# A nanobody against EspC

The target is the excreted virulence factor EspC (type VII ESX diderm) from Streptomyces sp. Ag109_O5-10.

Target sequence: MDMSSREIRMPLGEIVAVLQDLNEFVVSLDRLGSRQAAGTADEHTVVKFIADWDVARRLARARHVISVALDAQLSEEDNAEIDALCDQGHFYGTDGATSPSTDQSG

Starting nanobody, numbered sequentially along the chain: QVQLVESGGGLVQPGGSLRLSCAASGFKLRRYDNYWVRQAPGKGPEWLSHMKAYSSNKKYTDSVKGRFTISRDNAKNTLYLQMNSLKPDDTAVYYCVAAVPYDDGVAYWGQGTQVTVSS

A model of the two together, with the target as the first chain:
């Protein structure tokens, strides 16, 4: 499948809802990073943020919104290709997994 | 319209093997967290194995690790549990479950299939 030539339509309201969640997390994580650099936050602070802001559930819902659009508009074969690409991720906590930034040269 | 249908259960001798299947209709298994759960008589449910949505990574409880293998055929929209080296303690009703990640109370359950391991 040629990803660059394919378009997926989504209701604008759903796009805005996802964007609002993503923006809230991006801004909050930037502020947490600044606190960690200043020594006023630790791993306890990040875990509390994830829980209190319901980050995991809100991210899973955002992913689902995208998936529904893909399932409705792409063939099973095209979706299988996308699924394979998504499965190549650097998932935290998997045996043998490395973070995306573990390149020793960088 | 939404349905999970388990099959492949039956009576087997200790040391034997069975392969359970769970065919889904009305939704795509890959978009959900997929579980195998068993319930033995007089016991609470035991969550044996799962594959998370959007991932081929597989997890197992200690009691079945090394003996059971979960897999999913996305083209057939079917979840499998290959059960080897079966023991009498594996006797139970086996269910497949498809759950929305991080969303309370949104899960689909099959009707269950009986596995009996008789010495």

Every structure here, and the effect of every edit, comes from computer prediction rather than measurement.

## The three CDR loops

The first trial changes the binder's Arg31 to Ser. In CDR1, the arginine lies against target Ser67 and forms salt bridges with Asp71 and Asp83. The binder is predicted to hold more tightly, and this design becomes the current lead.

Ser31 hydrogen-bonds to target Ser67 and Asp71, and its backbone bonds to His64. Nearby, the binder's Lys28 and Arg30 settle against target Asp71, and Arg30 takes over the salt bridge to Glu76 from Lys28. A short polar side chain probably lets the loop sit close to the target helix while a neighbour pairs with the acids.

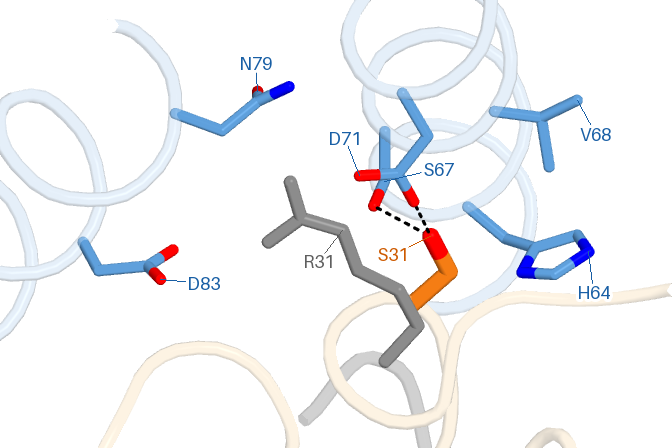
Arg31 to Ser beside target His64, Ser67, Asp71 and Asp83, with the old side chain in gray, the new one in orange and target residues in blue. Dashes in these pictures mark polar contacts in a single prediction; some don't hold up in repeat predictions, and the text doesn't count them.

Next, in CDR2, comes Tyr54 to Thr. The tyrosine hydrogen-bonds to target Ser67 and rests against both Ser67 and Cys86. The computed verdict is a loss, so the tyrosine stays.

Thr54 still touches target Ser67 but has neither the hydrogen bond nor the Cys86 contact. The binder's Ser55 gains a bond to target Asp87 while leaving Phe91, and the links from binder Ala53 to target Arg63 and from Arg30 to Glu76 disappear. Threonine is probably too short to span this part of the surface.

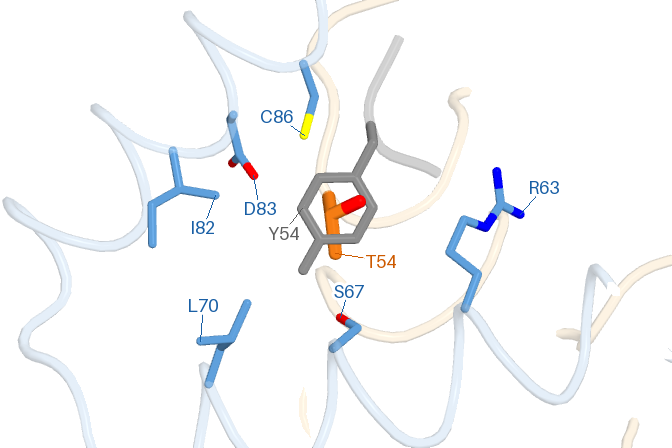
Tyr54 to Thr, shown with target Arg63, Ser67, Asp83 and Cys86.

In CDR3, the edit is Val100 to Thr, at a residue that leans on target His64. This variant is expected to bind less well and is dropped.

Thr100 keeps the His64 contact, but the surroundings shift. The binder's Pro101 and Tyr102 pick up contacts with target His64 and Arg61, while its Asp33 loses a salt bridge to Arg63 and its Tyr54 loses the bond to Ser67. Threonine has nearly the shape of valine, with a hydroxyl in place of a methyl, so the result suggests that this spot prefers a nonpolar group.

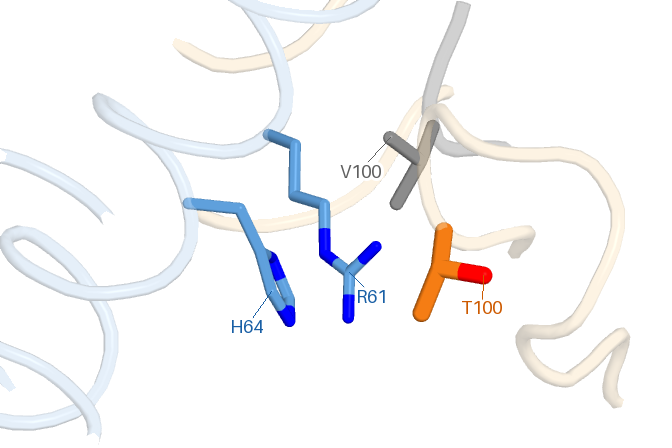
Val100 to Thr, shown with target Arg61 and His64.

## CDR2 and its surroundings

The next trial takes Tyr54 to Arg, again replacing the ring that touches target Ser67 and Cys86. After this edit, the model suggests tighter binding, and the variant becomes the current lead.

Arg54 hydrogen-bonds to the side chain and backbone of target Ser67 and to Asn79, lies along Leu70, and forms a salt bridge with Asp83. The binder's Ser31 also engages Ser67 more fully, although a few contacts elsewhere lapse. Arginine seems to suit the site because its long stem covers the helix surface while its charged tip reaches an acid.

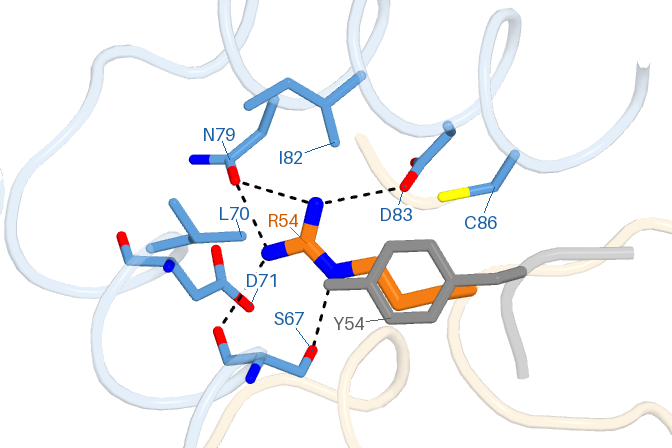
Tyr54 to Arg among target Ser67, Leu70, Asn79, Asp83 and Cys86.

Further along CDR2, the edit is Asn57 to Arg. The asparagine has no lasting contact with the target. The bottom line is improved predicted binding, and the edit joins Ser31 and Arg54 in the current lead.

The binder's new Arg57 hydrogen-bonds to the backbone of target Asp87 and lies against Phe91, and its Arg30 regains a contact with target Asp71. The likely benefit is reach: a longer side chain extends the interface to the target loop just past the helix.

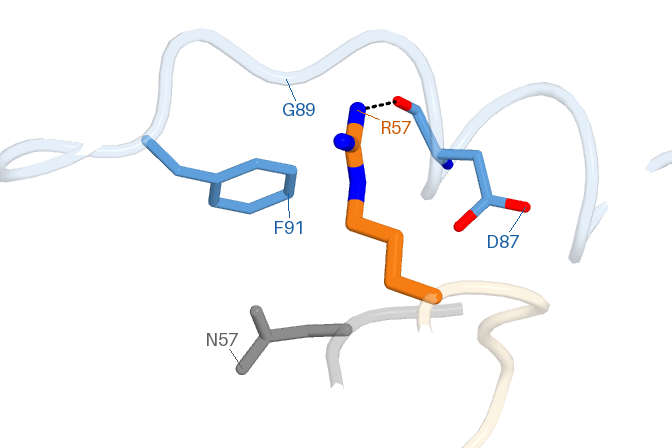
Asn57 to Arg in the binder, shown with target Asp87, Gly89 and Phe91.

One position on comes Lys58 to Thr, at another binder residue with no stable hold on the target. It would seem that this leaves predicted affinity about where it was, and the current lead keeps its lysine.

Thr58 does not engage the target either, which probably explains the indifference. The binder's Arg30 stops packing against target Asp71, with no evident cost.

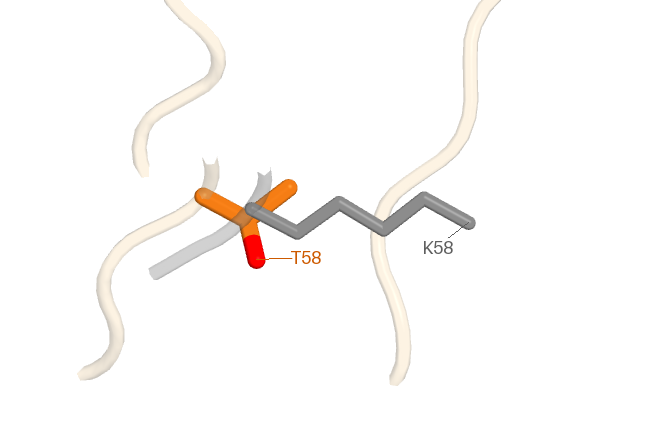
Lys58 to Thr, with no target residue near enough to be drawn.

## CDR1 and CDR3 along the target helix

In CDR1, the next edit is Tyr32 to Ser. The tyrosine ring rests on target His64. The binder is predicted to be far looser than the current lead, and the edit is set aside.

Ser32 makes no consistent contact. CDR3 rearranges, with the binder's Pro101 and Tyr102 moving onto target His64, while Val100 leaves target Ala60 and Tyr102 leaves Ala56. The ring may therefore both cover the histidine and keep the neighbouring loop in position.

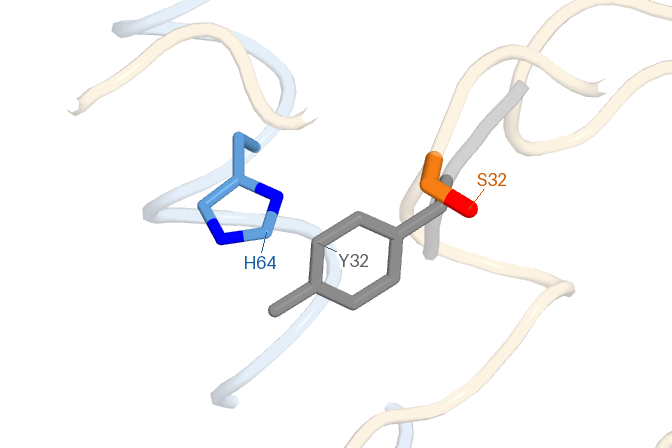
Tyr32 to Ser beside target His64.

The following trial changes Tyr102 to Gln in CDR3, where the tyrosine lies across target Ala56 and Arg57. The prediction comes out as a loss, so Tyr102 remains.

Gln102 touches target Arg57 but no longer Ala56. Over in CDR2, the binder's Ser55 and Arg57 both lose their hydrogen bonds to target Asp87. A broad, flat ring probably covers the alanine and the arginine together better than a narrow, flexible amide can.

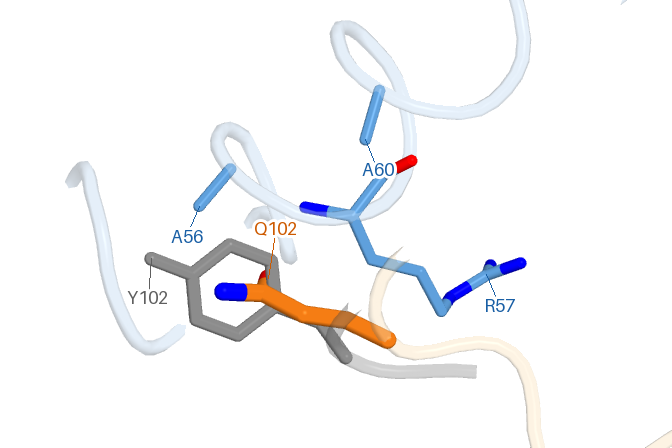
Tyr102 to Gln, shown with target Ala56, Arg57 and Ala60.

Back in CDR1, the edit is Ser31 to Phe. In the current lead, the serine sits against target Ser67 and hydrogen-bonds to its side chain and backbone, while its own backbone bonds to His64. This variant is expected to bind far worse and is discarded.

The modelled complex is too uncertain for any new contacts to be described. A plausible reading is that a bulky ring, unable to make the serine's side-chain bonds, does not fit where the loop runs so close to the helix.

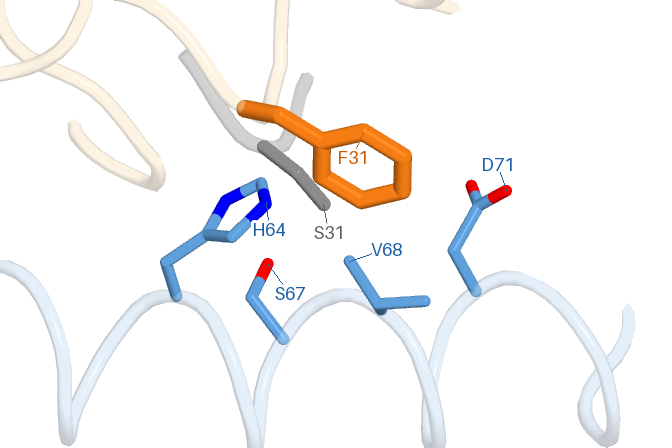
Ser31 to Phe, shown with target His64, Ser67, Val68 and Asp71.

Beside it, Tyr32 to Phe removes only the hydroxyl from the ring that rests on target His64. After this edit, the binder is predicted to bind much as before, and the current lead is unchanged.

Phe32 makes the same contact with His64, and nothing else shifts. Set against the serine trial at this position, this suggests that the ring does the work and the hydroxyl is dispensable.

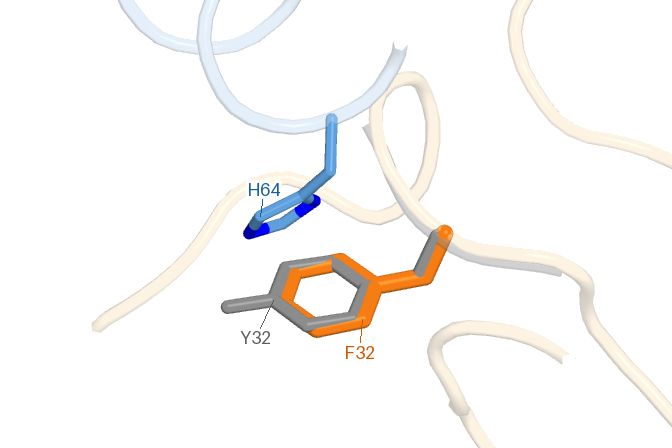
Tyr32 to Phe beside target His64.

## Around target Ser67 and Asp83

The next trial takes Arg54 to Tyr, restoring the starting residue in a binder that now carries Arg57. Arg54 touches target Ser67, Leu70 and Asn79 and pairs with Asp83. The bottom line is much poorer predicted binding, so the arginine stays.

Tyr54 returns to target Ser67 and Cys86 but makes no salt bridge. The binder's Ser31 loses part of its hold on Ser67, and its Asp33 parts from target Arg63. New hydrogen bonds from binder Ser31 to target Asp71 and from Asn74 to Asp83 apparently do not compensate. Both directions of this swap favor arginine, and its advantage over threonine too is consistent with a need for length and positive charge.

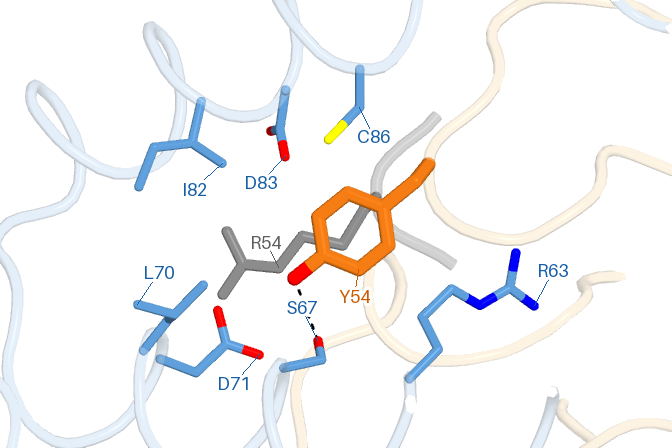
Arg54 to Tyr among target Arg63, Ser67, Leu70, Asp83 and Cys86.

In CDR1, Arg30 to Lys exchanges one positive residue for another. The arginine lies against target Asp71, Asn79 and Asp83, and forms salt bridges with Asp71, Glu76 and Asp83. It would seem that this leaves predicted affinity far lower, and Arg30 is retained.

Lys30 still touches target Asp71 and Asn79 but bridges only to Asp83, and the binder's framework residue Ala75 loses contact with target Glu76. Charge alone appears insufficient. Arginine's wide guanidinium group can donate hydrogen bonds in several directions, which probably lets it serve a cluster of acids better than lysine's compact amine.

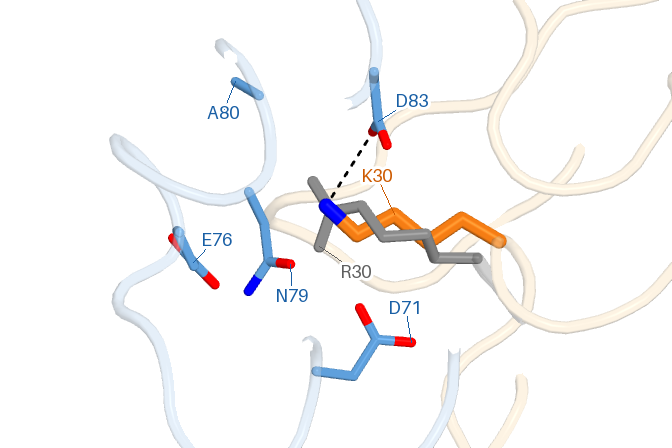
Arg30 to Lys, shown with target Asp71, Glu76, Asn79 and Asp83.

Then Ser31 to Gly removes the side chain that touches and hydrogen-bonds to target Ser67. The model puts this binder looser than the current lead, so the serine is kept.

Gly31 preserves only the backbone bond to target His64. Being small is evidently not enough here: the bonds to Ser67 probably contribute, and glycine may also make the loop more flexible.

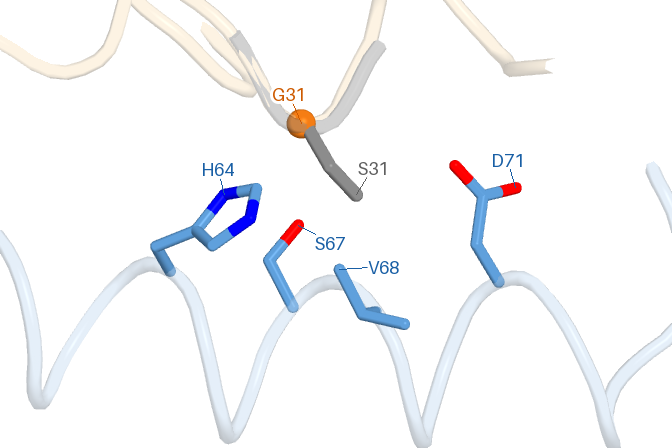
Ser31 to Gly, shown with target His64, Ser67, Val68 and Asp71.

## CDR3 at target Arg57, and CDR1 at Ser67

In CDR3, the edit is Asp103 to Pro, at a residue that rests against target Arg57. The computed verdict is a loss, and the edit is not carried forward.

Pro103 has no persistent contact with the target. The binder's Val100 also slips off target Ala60 and its Ser55 loses the bond to Asp87, although its Asn74 gains one to Asp83. Proline restricts the backbone and lacks an amide hydrogen, so it may reshape the loop as well as giving up the local contact.

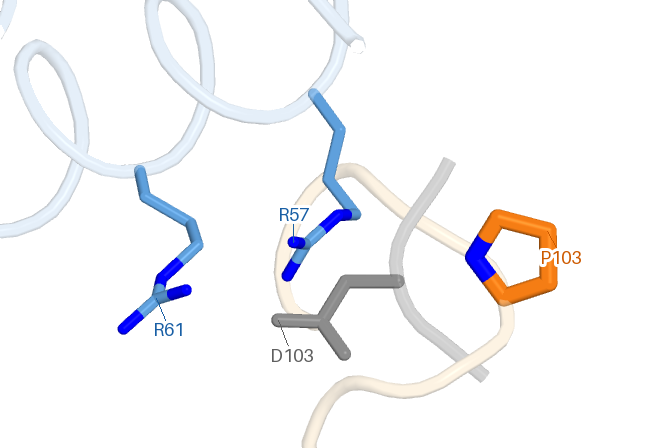
Asp103 to Pro, shown with target Arg57 and Arg61.

In CDR1, Ser31 to Asn puts a slightly larger polar group where the serine bonds to target Ser67 and, through its backbone, His64. This variant shows no clear gain or loss in predicted binding, and the current lead keeps Ser31.

Asn31 retains the bonds to target His64 and the Ser67 side chain. It loses the bond to the Ser67 backbone but adds a contact with Val68. Together with the arginine, phenylalanine and glycine results, this points to a site that suits a compact side chain able to hydrogen-bond to Ser67.

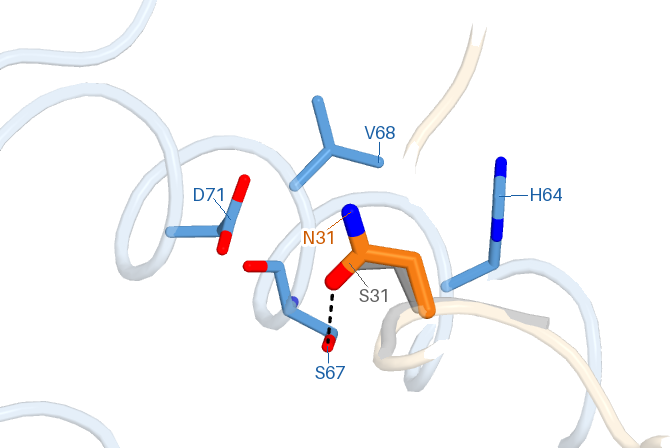
Ser31 to Asn, shown with target His64, Ser67, Val68 and Asp71.

In CDR3, Asp103 to Asn removes the negative charge from the residue lying against target Arg57. After this edit, the binder is expected to bind about as before, and the current lead stands.

Asn103 keeps the same contact. Although an acid beside an arginine looks like a natural pair, the model shows no salt bridge here, and the charge seems to add little. In light of the proline result, side-chain shape or backbone freedom probably matters more.

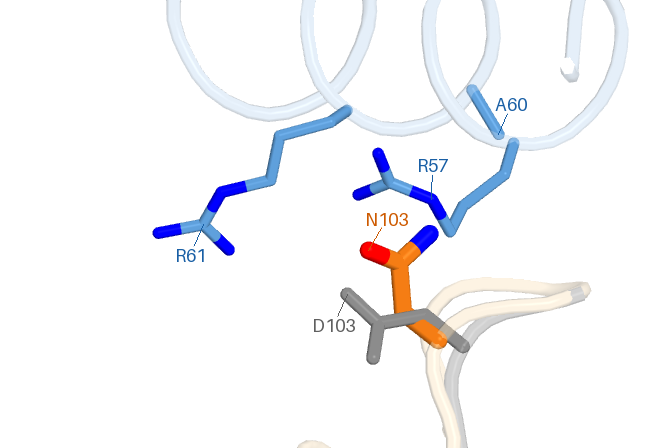
Asp103 to Asn, shown with target Arg57, Ala60 and Arg61.

## What this target wants from a binder

The best design overall carries Arg31 to Ser, Tyr54 to Arg and Asn57 to Arg. It is predicted to bind far better than the starting nanobody, though confidence in its modelled interface is only moderate.

Final sequence: QVQLVESGGGLVQPGGSLRLSCAASGFKLRSYDNYWVRQAPGKGPEWLSHMKARSSRKKYTDSVKGRFTISRDNAKNTLYLQMNSLKPDDTAVYYCVAAVPYDDGVAYWGQGTQVTVSS

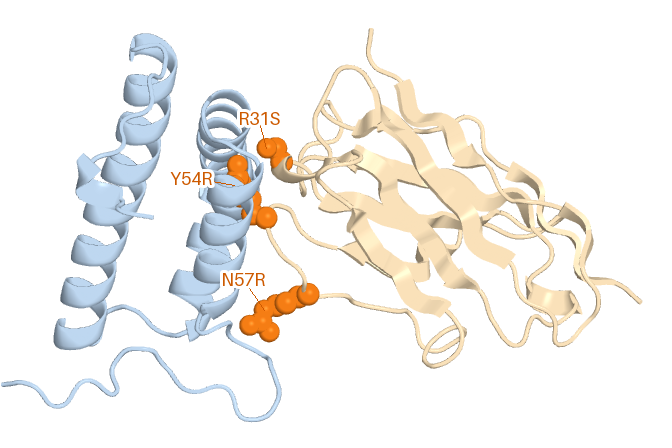
The whole final complex, with the target in pale blue, the binder in pale orange and the side chains that differ from the start as orange spheres.

The predictions favor arginines facing the target's acidic patch. The binder's Arg30 pairs with target Asp71, Glu76 and Asp83, and its Arg54 links Ser67, Asn79 and Asp83. Its Arg57 extends the interface to target Asp87 and Phe91, alongside the bonds from binder Ser55 and Ser56 to Asp87. Positive charge is not favored everywhere, however: binder position 31, close against target Ser67, does best with a compact polar residue, either serine or asparagine.

Further along the helix, the predictions favor rings and nonpolar packing. That means tyrosine or phenylalanine at binder position 32 over target His64, valine at 100 against Ala60 and His64, and tyrosine at 102 across Ala56 and Arg57. Binder position 103 accepts aspartate or asparagine, and position 58 accepts lysine or threonine.

The changes that the predictions most strongly discourage in the binder are lysine at 30, a bulky ring at 31, loss of the ring at 32 and a return to tyrosine at 54. They also count against glycine at 31, threonine at 54 or 100, glutamine at 102 and proline at 103.